Designing a minibinder against a DUF7770 protein

The target is a DUF7770 domain-containing protein from the fungus Dichomitus squalens, and the sequence used here may be a single domain of it.

Target sequence: MPVLFVRILVNMILGGRASGETSTQSVPMAHFRILLVLDDSSNSPLSIGLNSVGLVTTTGLTRMHVISRNWTHSAGTTRVLAEQDVHFIPGHALPTVDTVLNLLVGNKRHHYMLHASGSGCRYWTKVVLQDLIRAGYMAPGSDSIVATIKDEIAKANPQILMLADAEGTFF

The site centers on a target strand running from Arg63 to Ser68. Around it lie a helix bearing Val97, Asp98, Leu101, Asn102 and Val105, a loop with His110 and His111, and the start of the chain at Met1. The binder is a miniprotein of 64 residues.

Starting binder: RIEEELLPLDDDDDDDEDVVASLWPDEEGKSAVTYYRRKKDGKVVVKEYYIDDNFNFDDLLFKR

The two are predicted to dock like this:
Amino acid sequence: MPVLFVRILVNMILGGRASGETSTQSVPMAHFRILLVLDDSSNSPLSIGLNSVGLVTTTGLTRMHVISRNWTHSAGTTRVLAEQDVHFIPGHALPTVDTVLNLLVGNKRHHYMLHASGSGCRYWTKVVLQDLIRAGYMAPGSDSIVATIKDEIAKANPQILMLADAEGTFF
Amino acid sequence: RIEEELLPLDDDDDDDEDVVASLWPDEEGKSAVTYYRRKKDGKVVVKEYYIDDNFNFDDLLFKR
């Protein structure tokens, strides 16, 4: 199935490490995800969700979840903080879902550990966009949107714990 | 032991049964795909695949 464009979706989630204060409570945080948009029609939206999901708190080990969803349902039920579309270079053939996923698996993007701070989903998202840039699907600099989105969310939502930018580890 | 505290909670689709492919390295460094479907009664159907030259994500993600 051809991918029409990529959408960066940021949700409010509960989680993360307590800061140096005495709290161990869950706090609202921003989690970045990638959607491969297959159909953006208002009647039958379809996308593939790409999500780096933490499994082990002590190591930060993640899995890459690939989810086939009718996006209409998800848009009605979540605390969406931001949505931004990243378009492919015009005039070229669109990549398929299989092409994109094989690119990411071939680059071992499912071999990822979050930084010890618990941060790393923004870096993972940026690296995925960089893979698409290197493959010739996206214009150079398209990955800068991740930092732009993060800054806009932090400015508009002072209640959200925005962890420092930190790079996890691909292995 | 405390992995739930770091997991992203994606509860916007809790009521839906999804086809989920979970990609992770196994102990041998191969790429494994865990397909699972969560039913509303809490039962989970799980199948495991390995990515090889004949593997196609469209066949897994877009059931016929």

All the structures and binding effects described here come from prediction, and none has been measured in a laboratory. At the outset, the binder's first strand pairs with the target strand through the backbones of Val19, Ala21 and Leu23, while a binder loop from Phe57 to Phe62 rests against the helix and nearby residues. Each candidate is made from, and compared with, the best design so far, called the parent.

The first candidate has arginine in place of Leu9, phenylalanine in place of Ala21 and leucine in place of Phe57, and it is predicted to bind worse. In the parent, Leu9 has no steady contact, Ala21 pairs with target Val66, and Phe57 lies against target Leu101 and Asn102. The candidate cannot be placed reliably on the target, and no single substitution can be blamed.

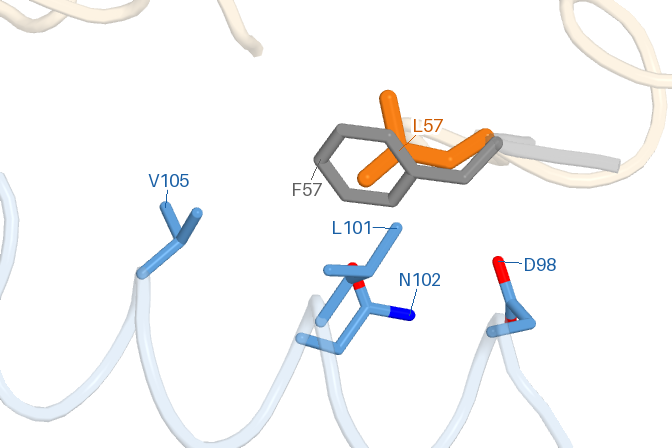
Leucine in place of Phe57 near target Asp98, Leu101, Asn102 and Val105, with the old side chain gray, the new one orange and target residues blue. The close-ups each come from a single predicted structure, whose polar contacts are dashed; some don't hold up in repeat predictions, and the text doesn't count them.

Arginine in place of Asp58 is predicted to weaken binding. The loop aspartate hydrogen bonds to the backbone of target Met1, whereas the arginine version has no dependable pose. A carboxylate accepts hydrogen bonds from backbone NH groups and an arginine side chain cannot, which may explain the loss.

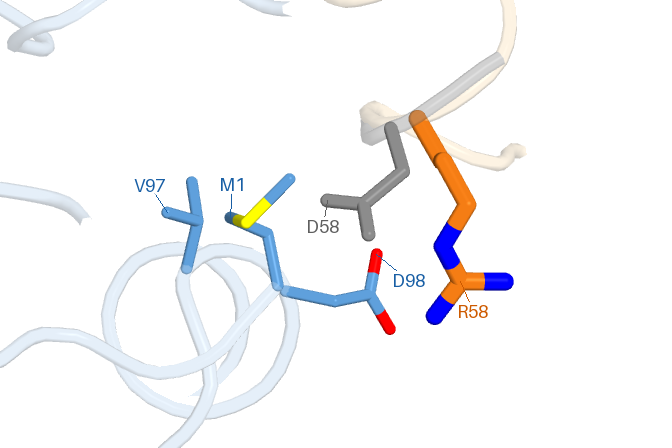
Arginine in place of Asp58, with target Met1, Val97 and Asp98.

Arginine in place of Asn56 leaves predicted binding about the same. This loop asparagine only grazes target Asp98. Arginine could in principle pair with that acid, but the candidate's placement is too uncertain to show a salt bridge, and the parent stays.

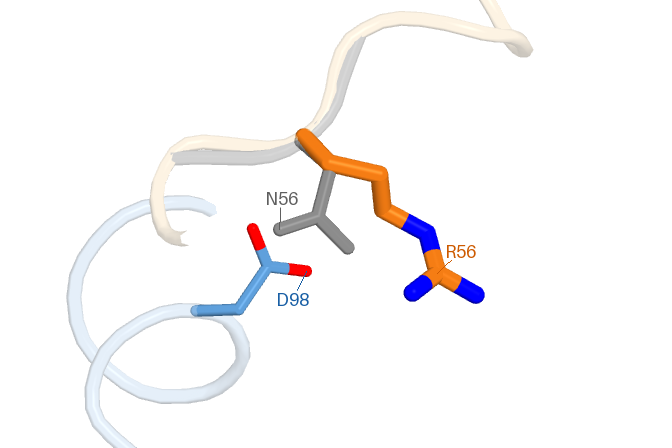
Arginine in place of Asn56, with target Asp98.

With valine in place of Asp10 and alanine in place of Leu23, the design is expected to be a weaker binder. Asp10 forms salt bridges with target Arg33 and Arg69, and Leu23 nestles against target Met64, Val66 and His110. No reliable pose emerges after the change. Losing the charge, the hydrophobic bulk or both could be responsible.

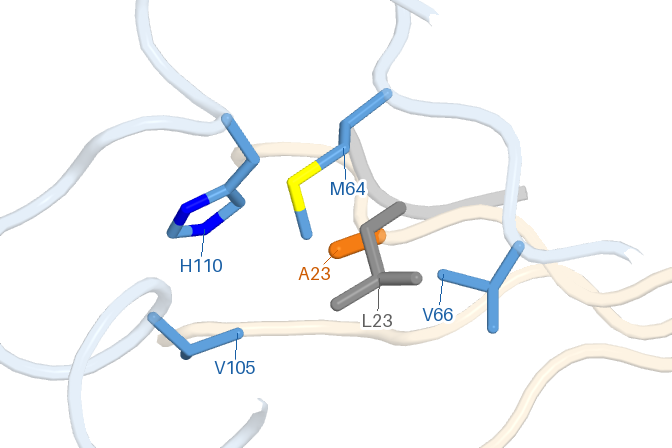
Alanine in place of Leu23, with target Met64, Val66, Val105 and His110.

Tyrosine in place of Trp24 comes out ahead in the prediction. Both rings, on the binder's first strand, lie against target Arg63, as aromatic side chains often do with arginine. The smaller, more polar ring may fit better, but the contacts do not explain the gain. This candidate becomes the parent.

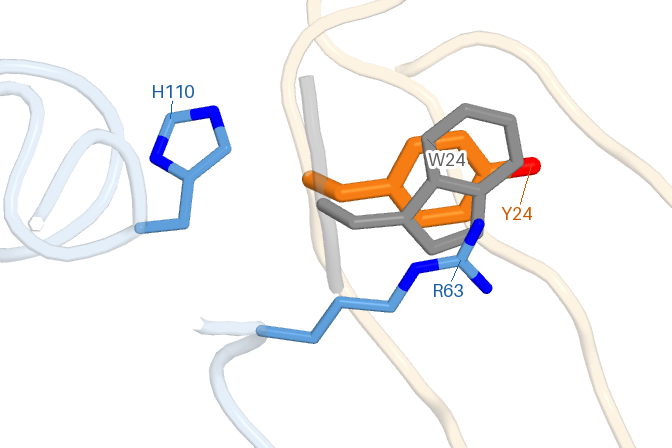
Tyrosine in place of Trp24, with target Arg63 and His110.

Leucine in place of Phe55, together with proline in place of Phe57, is predicted to bind far more weakly. Phe55 hardly reaches target Asp98, but Phe57 hydrogen bonds to it through the backbone and presses against Asp98, Leu101 and Asn102. The candidate has no trustworthy pose. Proline lacks both an aromatic ring and a backbone NH, making it the likelier cause, though it is not tested alone.

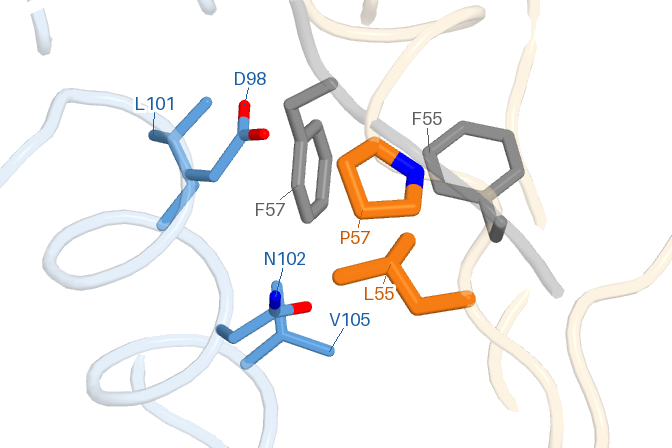
Proline in place of Phe57 and leucine in place of Phe55, with target Asp98, Leu101, Asn102 and Val105.

Glutamate in place of Asp16 makes little difference to predicted binding. Neither acid holds a steady contact from this loop position. The pose shifts and binder Asp12 gains a salt bridge with target Arg69, but the parent is kept.

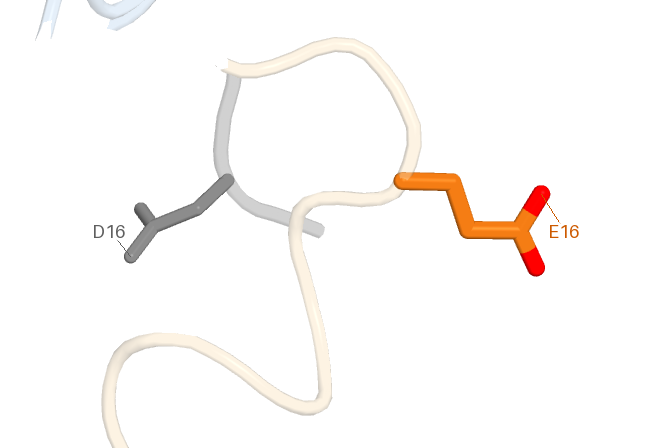
Glutamate in place of Asp16, with the old binder laid onto the new pose and no target residue close enough to draw.

Glutamine in place of Pro25 and tryptophan in place of Phe55 come out behind in the prediction. Pro25, on the first strand, sits against target His110, His111 and Phe171. Glutamine hydrogen bonds to His111 but leaves His110, and Trp55 adds a backbone hydrogen bond to target Asn102. As the pose shifts, binder Phe57 stops packing on target Asp98 and binder Phe62 loses target Val97. The new hydrogen bonds apparently do not repay the lost packing.

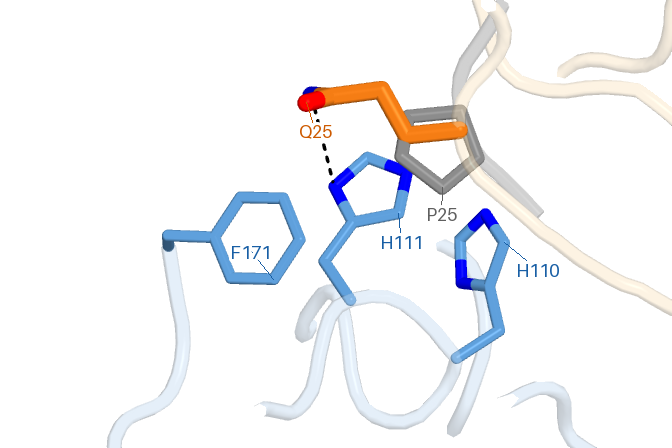
Glutamine in place of Pro25, with target His110, His111 and Phe171.

Phenylalanine in place of Leu9 and glutamine in place of Asp18 give a design that is predicted to bind better. Position 9 has no steady contact before or after. Asp18 has none in this parent, and Gln18 just brushes target Ser68 and Arg69. In the shifted pose, binder Val19 packs against target Ser68, so the strand may be better seated. Neither substitution can claim the gain alone, and both are carried forward.

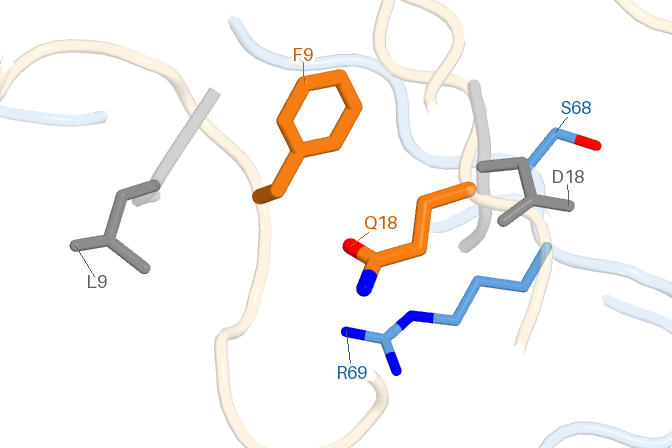
Glutamine in place of Asp18 and phenylalanine in place of Leu9, with target Ser68 and Arg69.

With tyrosine in place of Glu17, lysine in place of Asn56 and tyrosine in place of Phe57, the candidate is expected to be a much weaker binder. Glu17 and Asn56 only skim target Arg69 and Asp98, respectively, while Phe57 covers target Asp98, Leu101, Asn102 and Val105. The new pose is unreliable. A hydroxyl might be hard to bury against this helix, but the accompanying substitutions leave the cause open.

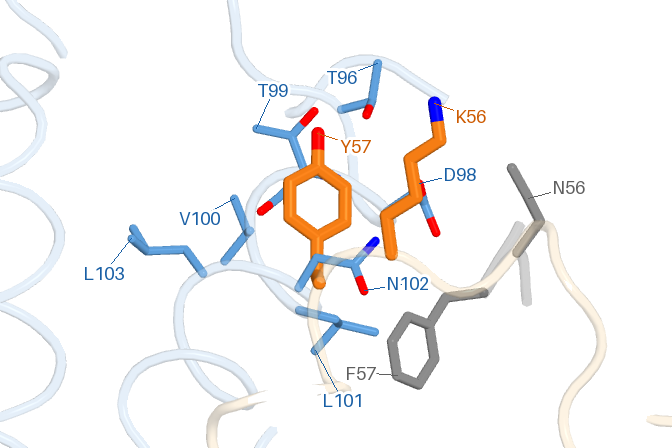
Tyrosine in place of Phe57 and lysine in place of Asn56, laid onto the parent's pose, with target residues including Asp98, Leu101 and Asn102.

Serine in place of Glu4 leaves the prediction essentially level. Neither residue makes a lasting contact from the binder's opening loop. Binder Asp12 picks up a salt bridge with target Arg79 to no evident benefit, and the parent stands.

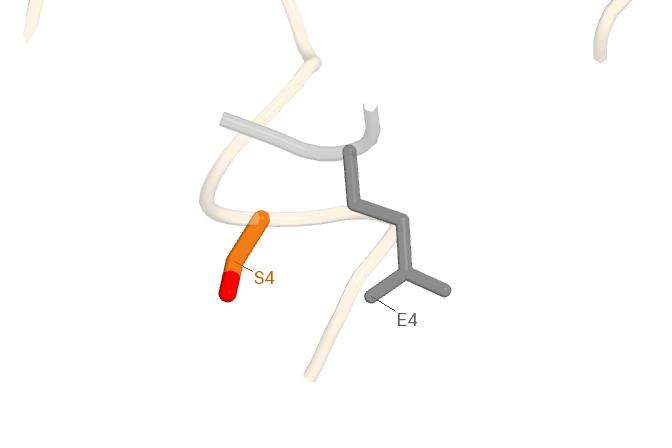
Serine in place of Glu4, with the old binder laid onto the new pose and no target residue within drawing range.

Glycine in place of Leu61 is predicted to bind more weakly. The loop leucine rests on target Val66 and Ser68, and glycine keeps neither contact. Binder Phe62 moves onto those residues, but binder Val19 loses its packing on Ser68, Phe57 its packing on Asp98, and Asp58 its hydrogen bond to Met1. The leucine probably both covers the target strand and steadies its own loop.

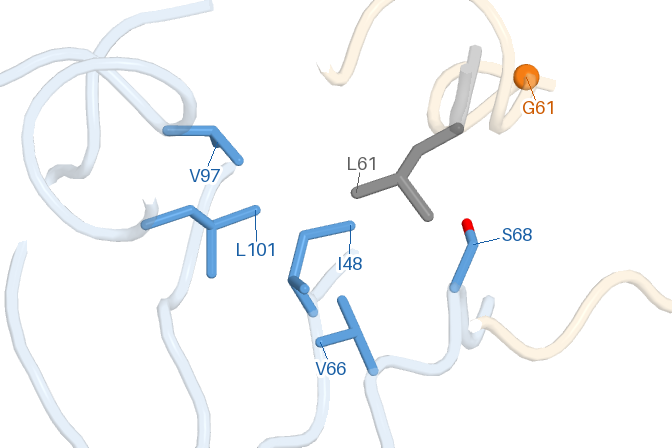
Glycine in place of Leu61, with target Ile48, Val66, Ser68, Val97 and Leu101.

Tyrosine in place of Pro25 is predicted to weaken binding. In this parent the proline touches target His111 and Phe171. Tyrosine lies on His110 and His111 instead, and binder Phe57 loses touch with target Val105. The large ring may be awkward to accommodate at this end of the strand.

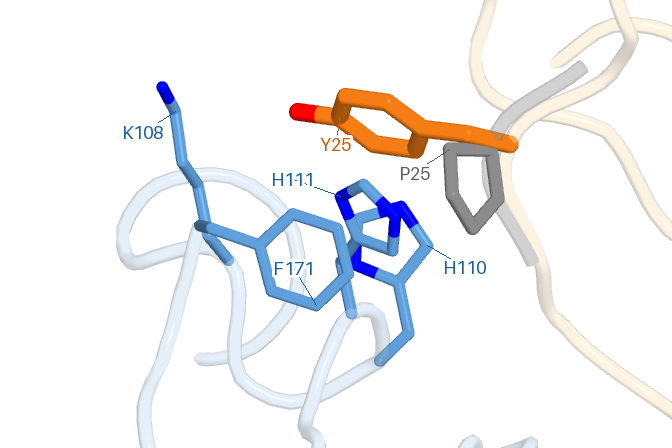
Tyrosine in place of Pro25, with target Lys108, His110, His111 and Phe171.

Methionine in place of Ala21, valine in place of Pro25 and glutamate in place of Asp58 are together predicted to strengthen binding. Met21 keeps the backbone pairing with target Val66 and adds side-chain packing on it. Val25 contacts the same histidines as the tyrosine did, with less bulk. Asp58 hydrogen bonds to the backbone of target Met1 and Asp98, and the longer Glu58 adds Val97 while packing against these residues.

The pose shifts too: binder Ser22 hydrogen bonds to target Arg63 and binder Leu61 reaches target Ile48, while Val19 and Phe57 give up some packing. The credit cannot be divided, and all three substitutions enter the parent.

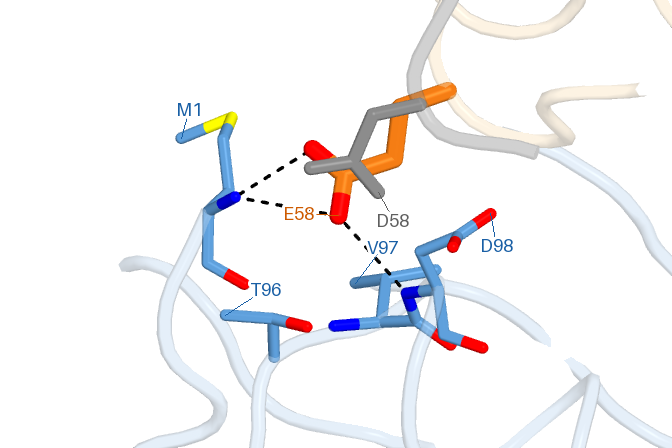
Glutamate in place of Asp58, with target Met1, Thr96, Val97 and Asp98.

Lysine in place of Glu3 and glutamine in place of Asp14 leave predicted binding much as it was. Lys3 gains a glancing contact with target Gly54, and Gln14 loses the aspartate's equally faint one with target Asn70. Both loop positions seem peripheral, and the parent is retained.

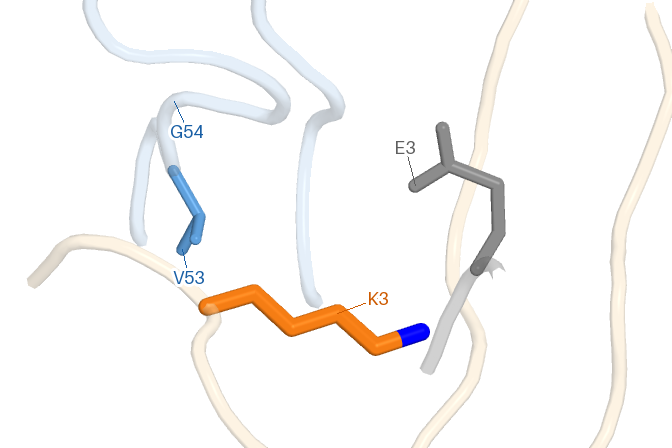
Lysine in place of Glu3, with the old binder laid onto the new pose, near target Val53 and Gly54.

Phenylalanine in place of Ile51 is predicted to bind about as well as the parent. Either side chain reaches from the binder's third strand to target Val105. Binder Phe55, Phe57 and Glu58 gain contacts along the helix, but binder Leu23 loses its packing on target Met64. These effects may cancel, and isoleucine stays.

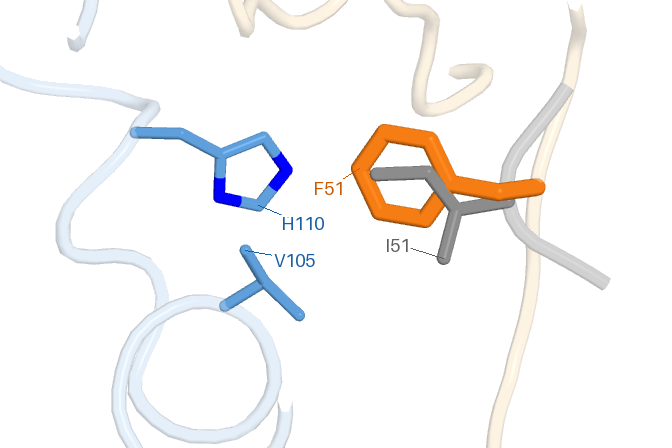
Phenylalanine in place of Ile51, with target Val105 and His110.

Isoleucine in place of Phe62 is predicted to bind more tightly. The phenylalanine sits against target Met1, Leu38 and Ile48. In a shifted pose, isoleucine lies instead against target Arg69 and Asn70 and makes a backbone hydrogen bond to Ser68. Binder Arg64 gains a salt bridge with target Asp39 and a hydrogen bond to the backbone of Ser44, while binder Asp10 packs on Arg69 and Leu61 leaves Val66. The benefit plausibly comes from this rearrangement of the binder's tail, and the substitution is kept.

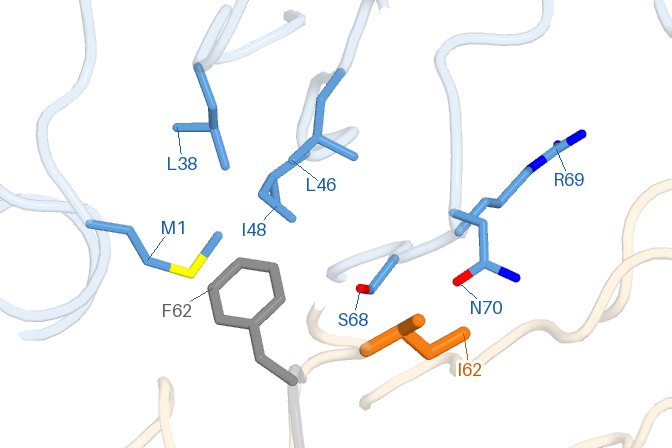
Isoleucine in place of Phe62, with target Met1, Leu38, Ile48, Ser68, Arg69 and Asn70.

That candidate is the best design overall. It carries Phe9, Gln18, Met21, Tyr24, Val25, Glu58 and Ile62, has a confidently modelled interface, and is predicted to bind far better than the starting design.

Final binder: RIEEELLPFDDDDDDDEQVVMSLYVDEEGKSAVTYYRRKKDGKVVVKEYYIDDNFNFEDLLIKR

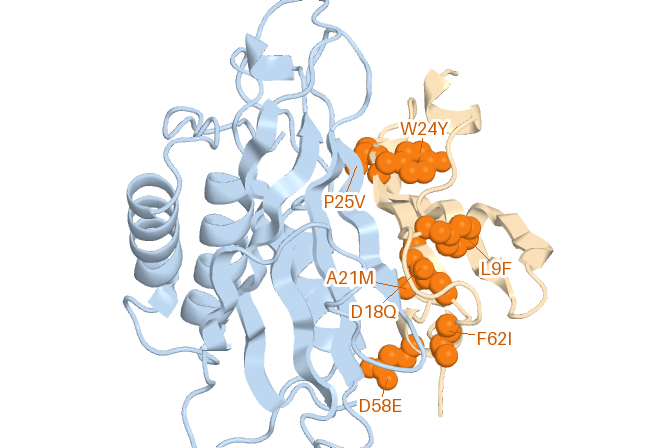
The final complex, with the target pale blue, the binder pale orange and the side chains that differ from the start as orange spheres.

For this target, the predictions favor a binder strand whose positions 19, 21 and 23 pair with target Ser68, Val66 and Met64. Hydrophobic side chains appear to suit positions 21 and 23, tyrosine is preferred to tryptophan at 24 against target Arg63, and a compact nonpolar residue seems best at 25 beside the target histidines.

Toward the target helix, the favored design has phenylalanine at 57, an acid at 58 to accept backbone hydrogen bonds, and a hydrophobic residue at 51 against target Val105. Its tail has leucine at 61 and isoleucine at 62, with binder Arg64 reaching target Asp39. Binder Asp10 supplies a salt bridge to target Arg69.

The predictions argue against arginine at 58, glycine at 61 and tyrosine at 25. Replacing Phe57 or shrinking Leu23 also looks risky, although those changes appear only alongside others. Substitutions at the outlying positions 3, 4, 14 and 16 offer little predicted gain.